# Pairing a minibinder with a strand of a DUF5615 protein

A phenylalanine was the landmark of this site on a bacterial DUF5615 domain-containing protein, sitting in a helical stretch beside an arginine-rich strand. The binder was a 66-residue miniprotein. Every structure and every effect on binding here came from computation, not experiment.

Target: MKFLLDMGVGQSTAAFLRDRGHDAVHLRERGLQRLPDEEIIEEAQKEGRIILTHDLDFGRLIALSRKRLPSVITLRLDNMQATNVNHYVIEVLAQFSSALEAGALVSVNERAIRVRHLPIE

Starting binder: QEEELIAIIPAEEVTEAPGPLPEEVRELMEEQGDNETYLYLLGESDRNYLRIVRKGDVFYIYRVRQ

Predicted complex (target, then binder):
Amino acid sequence: MKFLLDMGVGQSTAAFLRDRGHDAVHLRERGLQRLPDEEIIEEAQKEGRIILTHDLDFGRLIALSRKRLPSVITLRLDNMQATNVNHYVIEVLAQFSSALEAGALVSVNERAIRVRHLPIE
Amino acid sequence: QEEELIAIIPAEEVTEAPGPLPEEVRELMEEQGDNETYLYLLGESDRNYLRIVRKGDVFYIYRVRQ
């Protein structure tokens, strides 16, 4: 699967996803760390990438726009260290890869994974 | 991965009585909108999850085993 990781997620998580055979890039690796959220969404959409973020604004913007893509995974973990983040990301992909390919907003905390199918009506 | 339907609950019943579900899960279900899915962890075990699907005013609850 293809991912775009924002500044709220560690570059080691992008490397972890690449080691597992995914096409993952981080905003810092692309020099895109200063782009507004709307432009980051356009980049992800152009490249067919799932946004992996800690920022609630991506999901909100996608919902308001009524777009079907890109999918967004929003991490709301108490522990944002990479080993913990990686554990939950793998679980999201194992459980919801089809939903993410079809278009979904996925939010994650240590207790639950919430999935909303795009577009939000 | 295996899943088993274990309950069908009308949304109006989620808040009224203690059921077989933890209170924390019931509280999250109160916030679960139509056509949303939640996957809940049952304590420290990663092998047993609850998948809760809301369709209209009804919740379908599955136990998911890996």

Below, residues numbered 87 and up are the target's, and lower numbers are the binder's. The binder's second strand began paired with the target strand, through backbone hydrogen bonds from T37 to V115, L39 to I113 and L41 to R111. T37 and L39 also lay against that phenylalanine, F96. Each step was compared with the reference, the best design up to that point.

## The paired strand and the helix beside it

Step 1 combined T15N with T37I and ranked worse. T15, in a loop, had no consistent target contact, while T37 had leaned on F96. The variant could not be placed confidently on the target, so the contacts did not reveal which mutation was responsible.

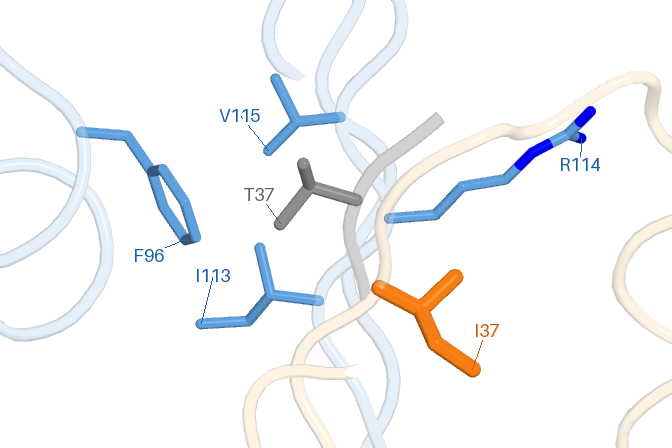
T37I near F96, I113 and V115, with the variant overlaid on the earlier pose (old side chain gray, new orange, target residues blue). The close-ups each come from a single predicted structure, whose polar contacts are dashed; the text goes by what most predictions agree on, which may be fewer bonds.

Step 2, L41W with R51Y, was predicted to boost binding and became the reference. The tryptophan kept leucine's contact with Y88 and spread across V108 and E110 through I113. On the third strand, Y51 traded arginine's hydrogen bond to Q95 for packing against F96. Y49 picked up Q95, although Q1 and Q66 lost their hydrogen bonds. Either aromatic could have helped by burying more surface.

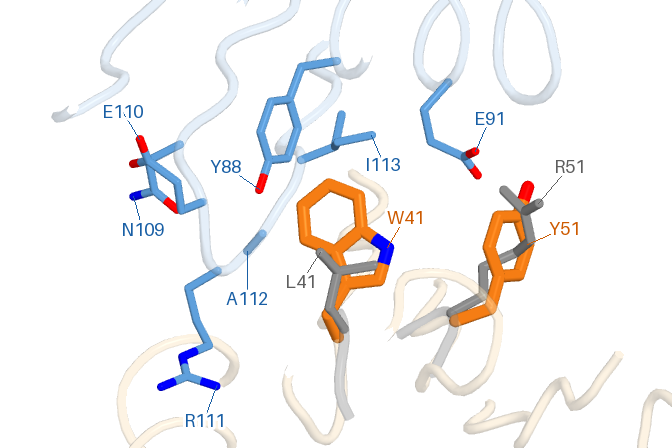
L41W and R51Y with target residues including Y88, R111 and I113.

Step 3 brought in W41V and D46H, and ranked far worse, with no reliable pose. Valine probably could not cover the surface the indole had occupied. The loss of D46, a loop residue hydrogen-bonded to H87, may also have counted.

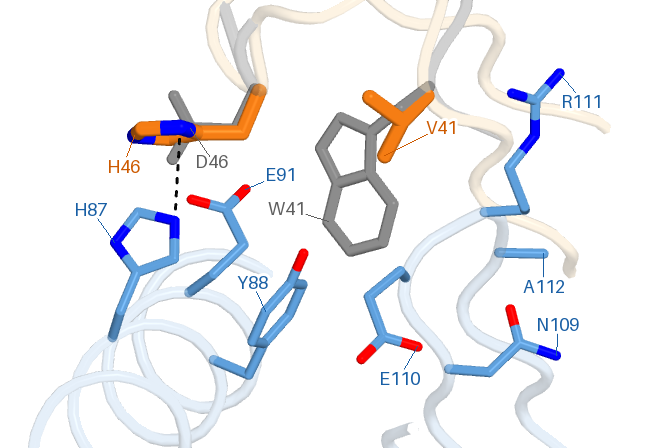
W41V and D46H with H87, Y88, E91 and R111.

D46N alone, step 4, was favored by the calculation and carried forward. The aspartate had held its negative charge close to E91. Asparagine, similar in shape but neutral, gave up H87 and instead hydrogen-bonded and packed with E91. Relief of charge repulsion was the likely benefit.

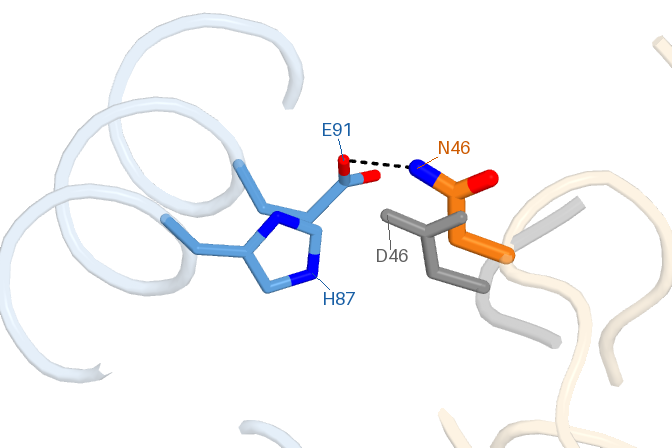
D46N beside H87 and E91.

In step 5, L28F, L39Y, Y49G and Y51F together were predicted to be very damaging. No convincing complex emerged. L39 had nestled among Q95, F96 and I113, where tyrosine may have been too large. Glycine at 49 removed the hydrogen bond to Q95 and may have weakened the binder's sheet, but neither effect was isolated.

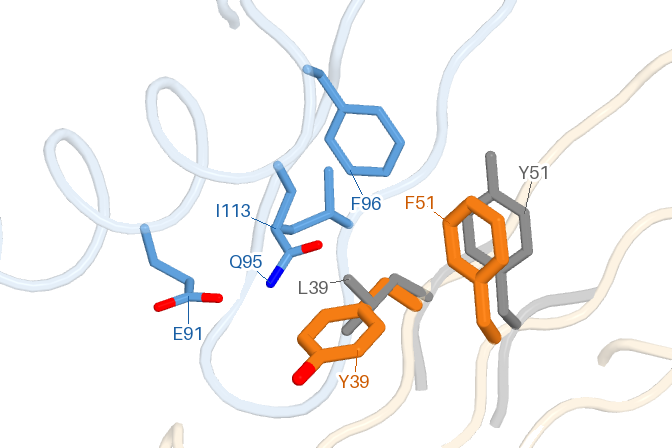
L39Y and Y51F with E91, Q95, F96 and I113.

Step 6 paired T37I with W41E, which the calculation strongly disfavored. The binding mode became uncertain. Glutamate replaced a broad ring with a negative charge near E91 and E110, a plausible cause, though T37I again had no separate test.

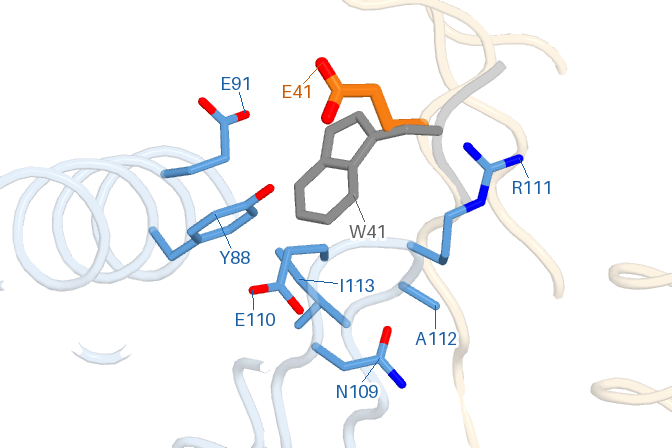
W41E with Y88, E91, E110 and R111.

Step 7, N35G plus T37I, ranked better and supplied the next reference. By then T37 had been making only its backbone bond to V115. Isoleucine kept that bond and restored packing on F96, as suits a greasy, strand-favoring side chain. Position 35 merely grazed the target before and after. The gain could not be assigned to one mutation, but it suggested that the partners of T37I had mattered in steps 1 and 6.

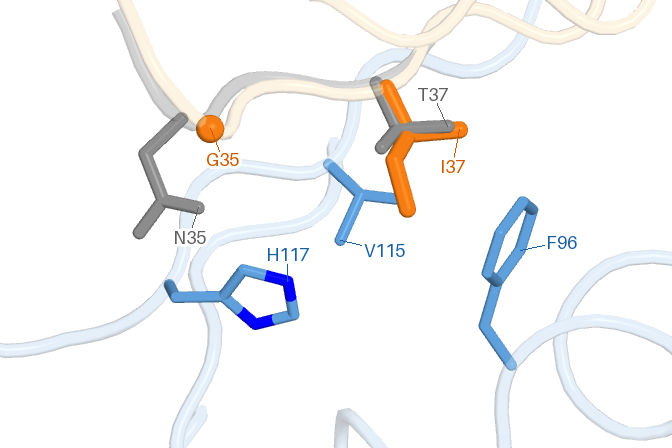
T37I and N35G with F96, V115 and H117.

## The surface around Y88 and R111

Q32M and W41F, in step 8, were predicted to diminish binding. Phenylalanine retained most of tryptophan's contacts but no longer reached V108. M32, in a loop, only brushed R114, and Y38 gained contact with A112. The smaller ring might have cost some packing in this background.

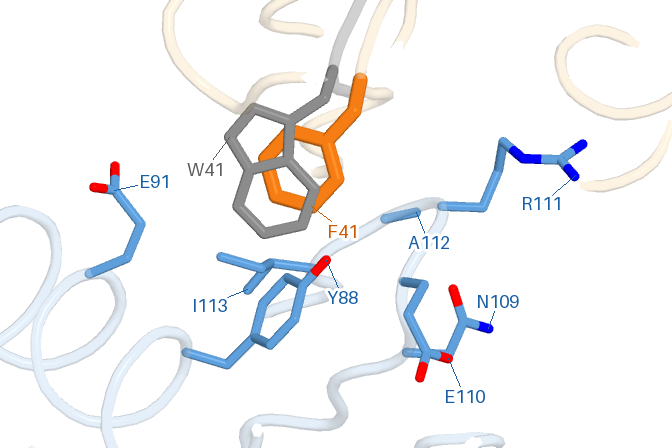
W41F with Y88, E110, R111 and I113.

Step 9 put W41F alongside T15N and ranked much worse, without a trustworthy pose. Since F41 had docked in the previous step, suspicion fell on T15N, also present in step 1. Position 15 had no steady hold on the target, so any harm was probably indirect, perhaps through the binder's fold.

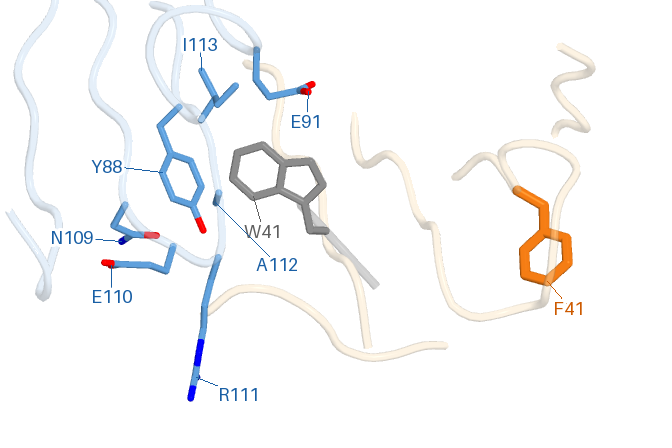
W41F near Y88, R111 and I113, with the variant overlaid on the earlier pose.

Step 10 made the mutations E31A, E36Y, Y40R and W41E, and was heavily disfavored by the calculation. The variant found no dependable placement. It gave up the salt bridge from E36 to R114, put a positive charge where Y40 had rested on R111, and again swapped the indole for an acid. Any of these could have hurt.

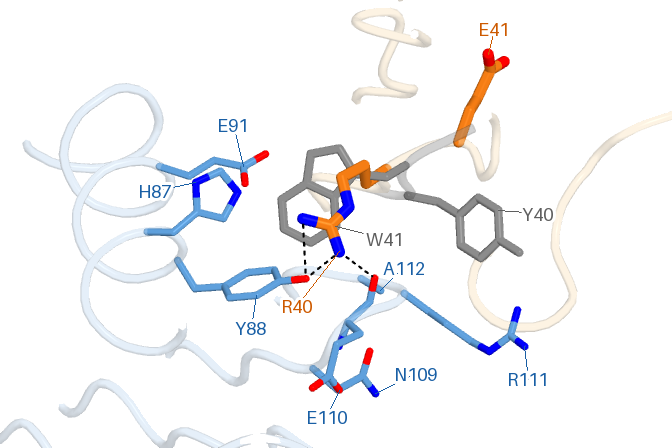
W41E and Y40R with Y88, E91, E110 and R111.

Step 11 introduced P20N, L28I, W41F and G43D, a set predicted to be advantageous, and all were kept. F41 lacked tryptophan's contacts with V108 and E110 but touched E91, while N46 moved from E91 to bond with H87 and lean on Y88. N20, I28 and D43 made no lasting target contact. The contacts did not clearly explain the gain, but phenylalanine was evidently compatible with this site in the right surroundings.

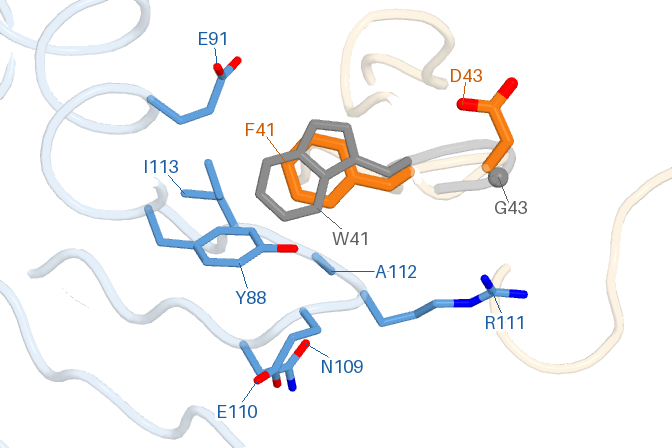
W41F and G43D with Y88, E91, R111 and I113.

## The F96 patch and R114

Y38K with Y51M, step 12, was predicted to diminish binding sharply, and no pose was credible. Y38 had stacked against R114 and hydrogen-bonded to it, so a lysine there probably met repulsion. Methionine at 51 also removed the ring that had lain on F96.

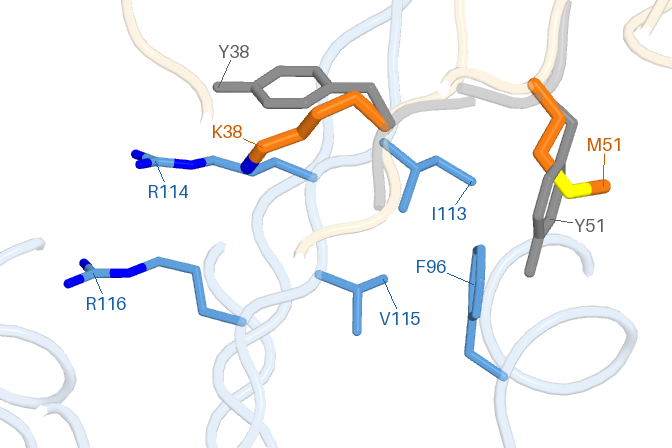
Y38K and Y51M near F96, R114 and R116, with the variant overlaid on the earlier pose.

Step 13 installed E36W and L39W, and ranked far below the reference. The complex could not be modelled with confidence. Tryptophan at 36 could not replace the salt bridge to R114, and at 39 it may have crowded F96 and I113 enough to disturb the strand pairing.

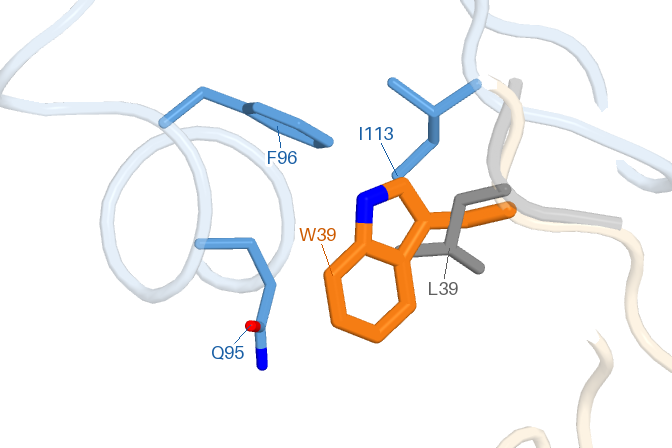
L39W with Q95, F96 and I113.

In step 14, E36N and N46D were predicted to be highly damaging. Here a pose survived for inspection. N36 still touched R116 but had no salt bridge to R114. D46 lost the contacts with H87 and Y88 and put a negative charge back near E91, reversing step 4. The salt bridge from E24 to R111 and the hydrogen bond from Y38 to R114 also vanished. Poorer charge matching seemed to outweigh a few new contacts elsewhere.

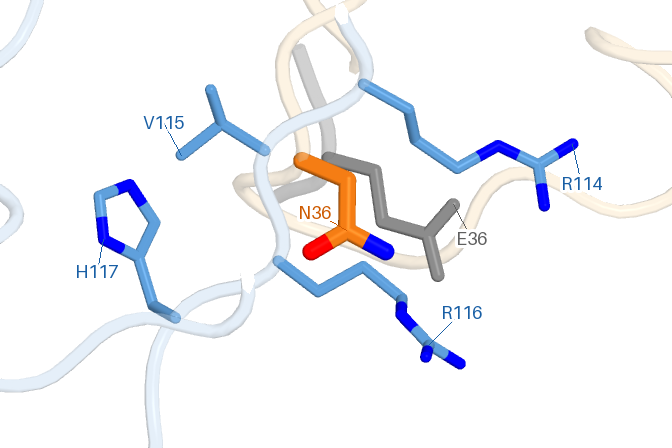
E36N with R114, V115, R116 and H117.

Step 15 combined E24T, L39M, F41M and Y49F, which were predicted to be tolerated, ranking about level, so the reference stayed. M39 kept leucine's contacts and added E91, whereas M41 held R111 and I113 but lost Y88. T24, in the binder's helix, gave up the R111 salt bridge. F49 could not hydrogen-bond to Q95, but Y51 took over that role. Gains and losses may have cancelled.

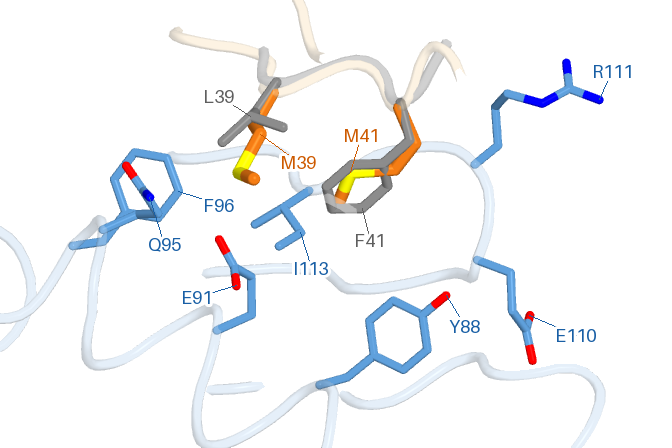
F41M and L39M with Y88, Q95, F96 and I113.

The lone mutation of step 16, L39R, ranked much worse and left no well-defined binding mode. Arginine would have pushed a long, charged side chain between F96 and I113. Together with the tyrosine, tryptophan and methionine variants, this suggested a spot suited to a medium-sized nonpolar residue.

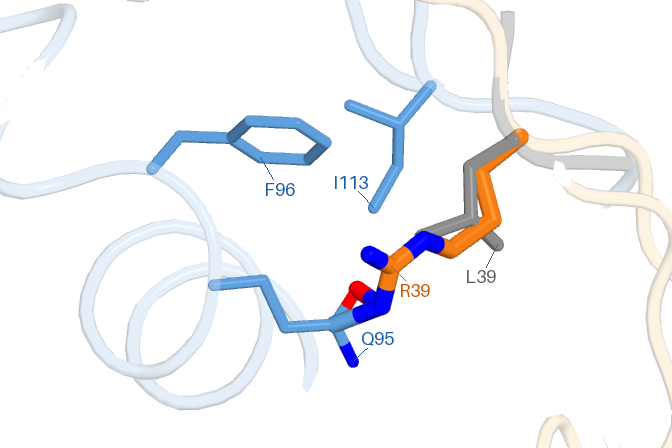
L39R with Q95, F96 and I113.

Step 17, Q32M with G35Q, was favored by the calculation and adopted. M32 lightly touched R114, and Q35 skimmed H117 much as glycine had. Y38 gained packing on A112 but lost its hydrogen bond to R114, while N46 added one to Y88. These small shifts did not settle the cause, especially as Q32M had been part of a worse variant in step 8.

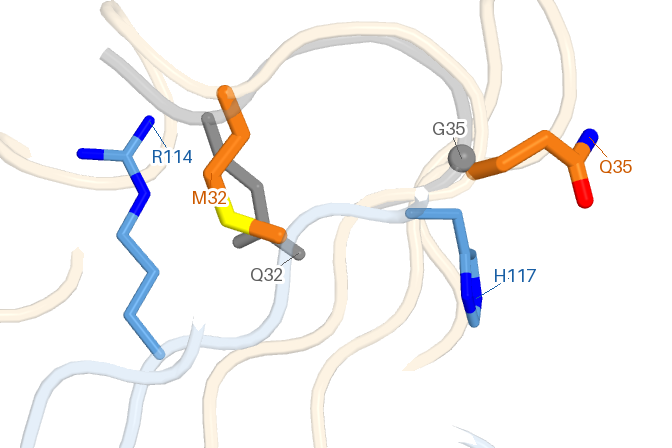
G35Q and Q32M with R114 and H117.

## What the target wants

The design from step 17 was the best overall. It ranked far better than the start, with a confidently predicted interface.

Final binder: QEEELIAIIPAEEVTEAPGNLPEEVREIMEEMGDQEIYLYFLDESNRNYLYIVRKGDVFYIYRVRQ

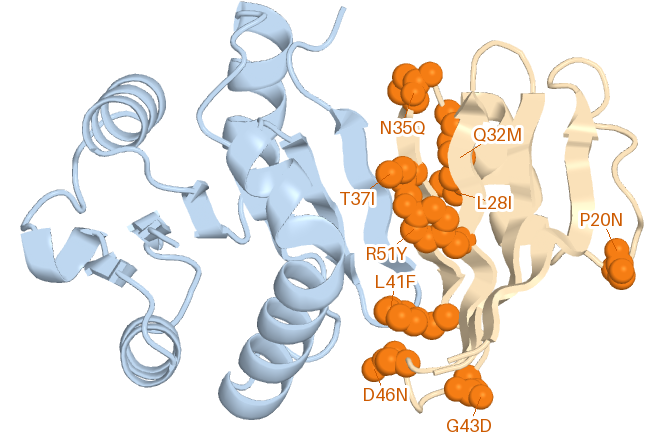
The final complex, with the target pale blue, the binder pale orange and side chains that differ from the start as orange spheres.

The predictions favored a strand paired with R111, I113 and V115 through binder positions 41, 39 and 37, with nonpolar side chains on that face. Position 39 suited leucine, or methionine in combination, while I37 and Y51 completed the cover over F96. Position 41 did best with an aromatic ring against Y88 and I113. Tryptophan versus phenylalanine depended on the background, and methionine was tolerated alongside other mutations.

Around this core, the favored designs met the target's arginines with acids and tyrosines: E36 and Y38 at R114, and E24 and Y40 at R111, although E24 seemed replaceable. A neutral asparagine at 46 suited the area around H87, Y88 and E91, and a tyrosine hydroxyl from 49 or 51 could serve Q95.

The clearest things to avoid were arginine at 39 and aspartate at 46, each tested through a single mutation. Other warnings came only from combinations: large aromatics at 39, valine or glutamate at 41, positive charges at 38 or 40, loss of the acid at 36, and asparagine at 15.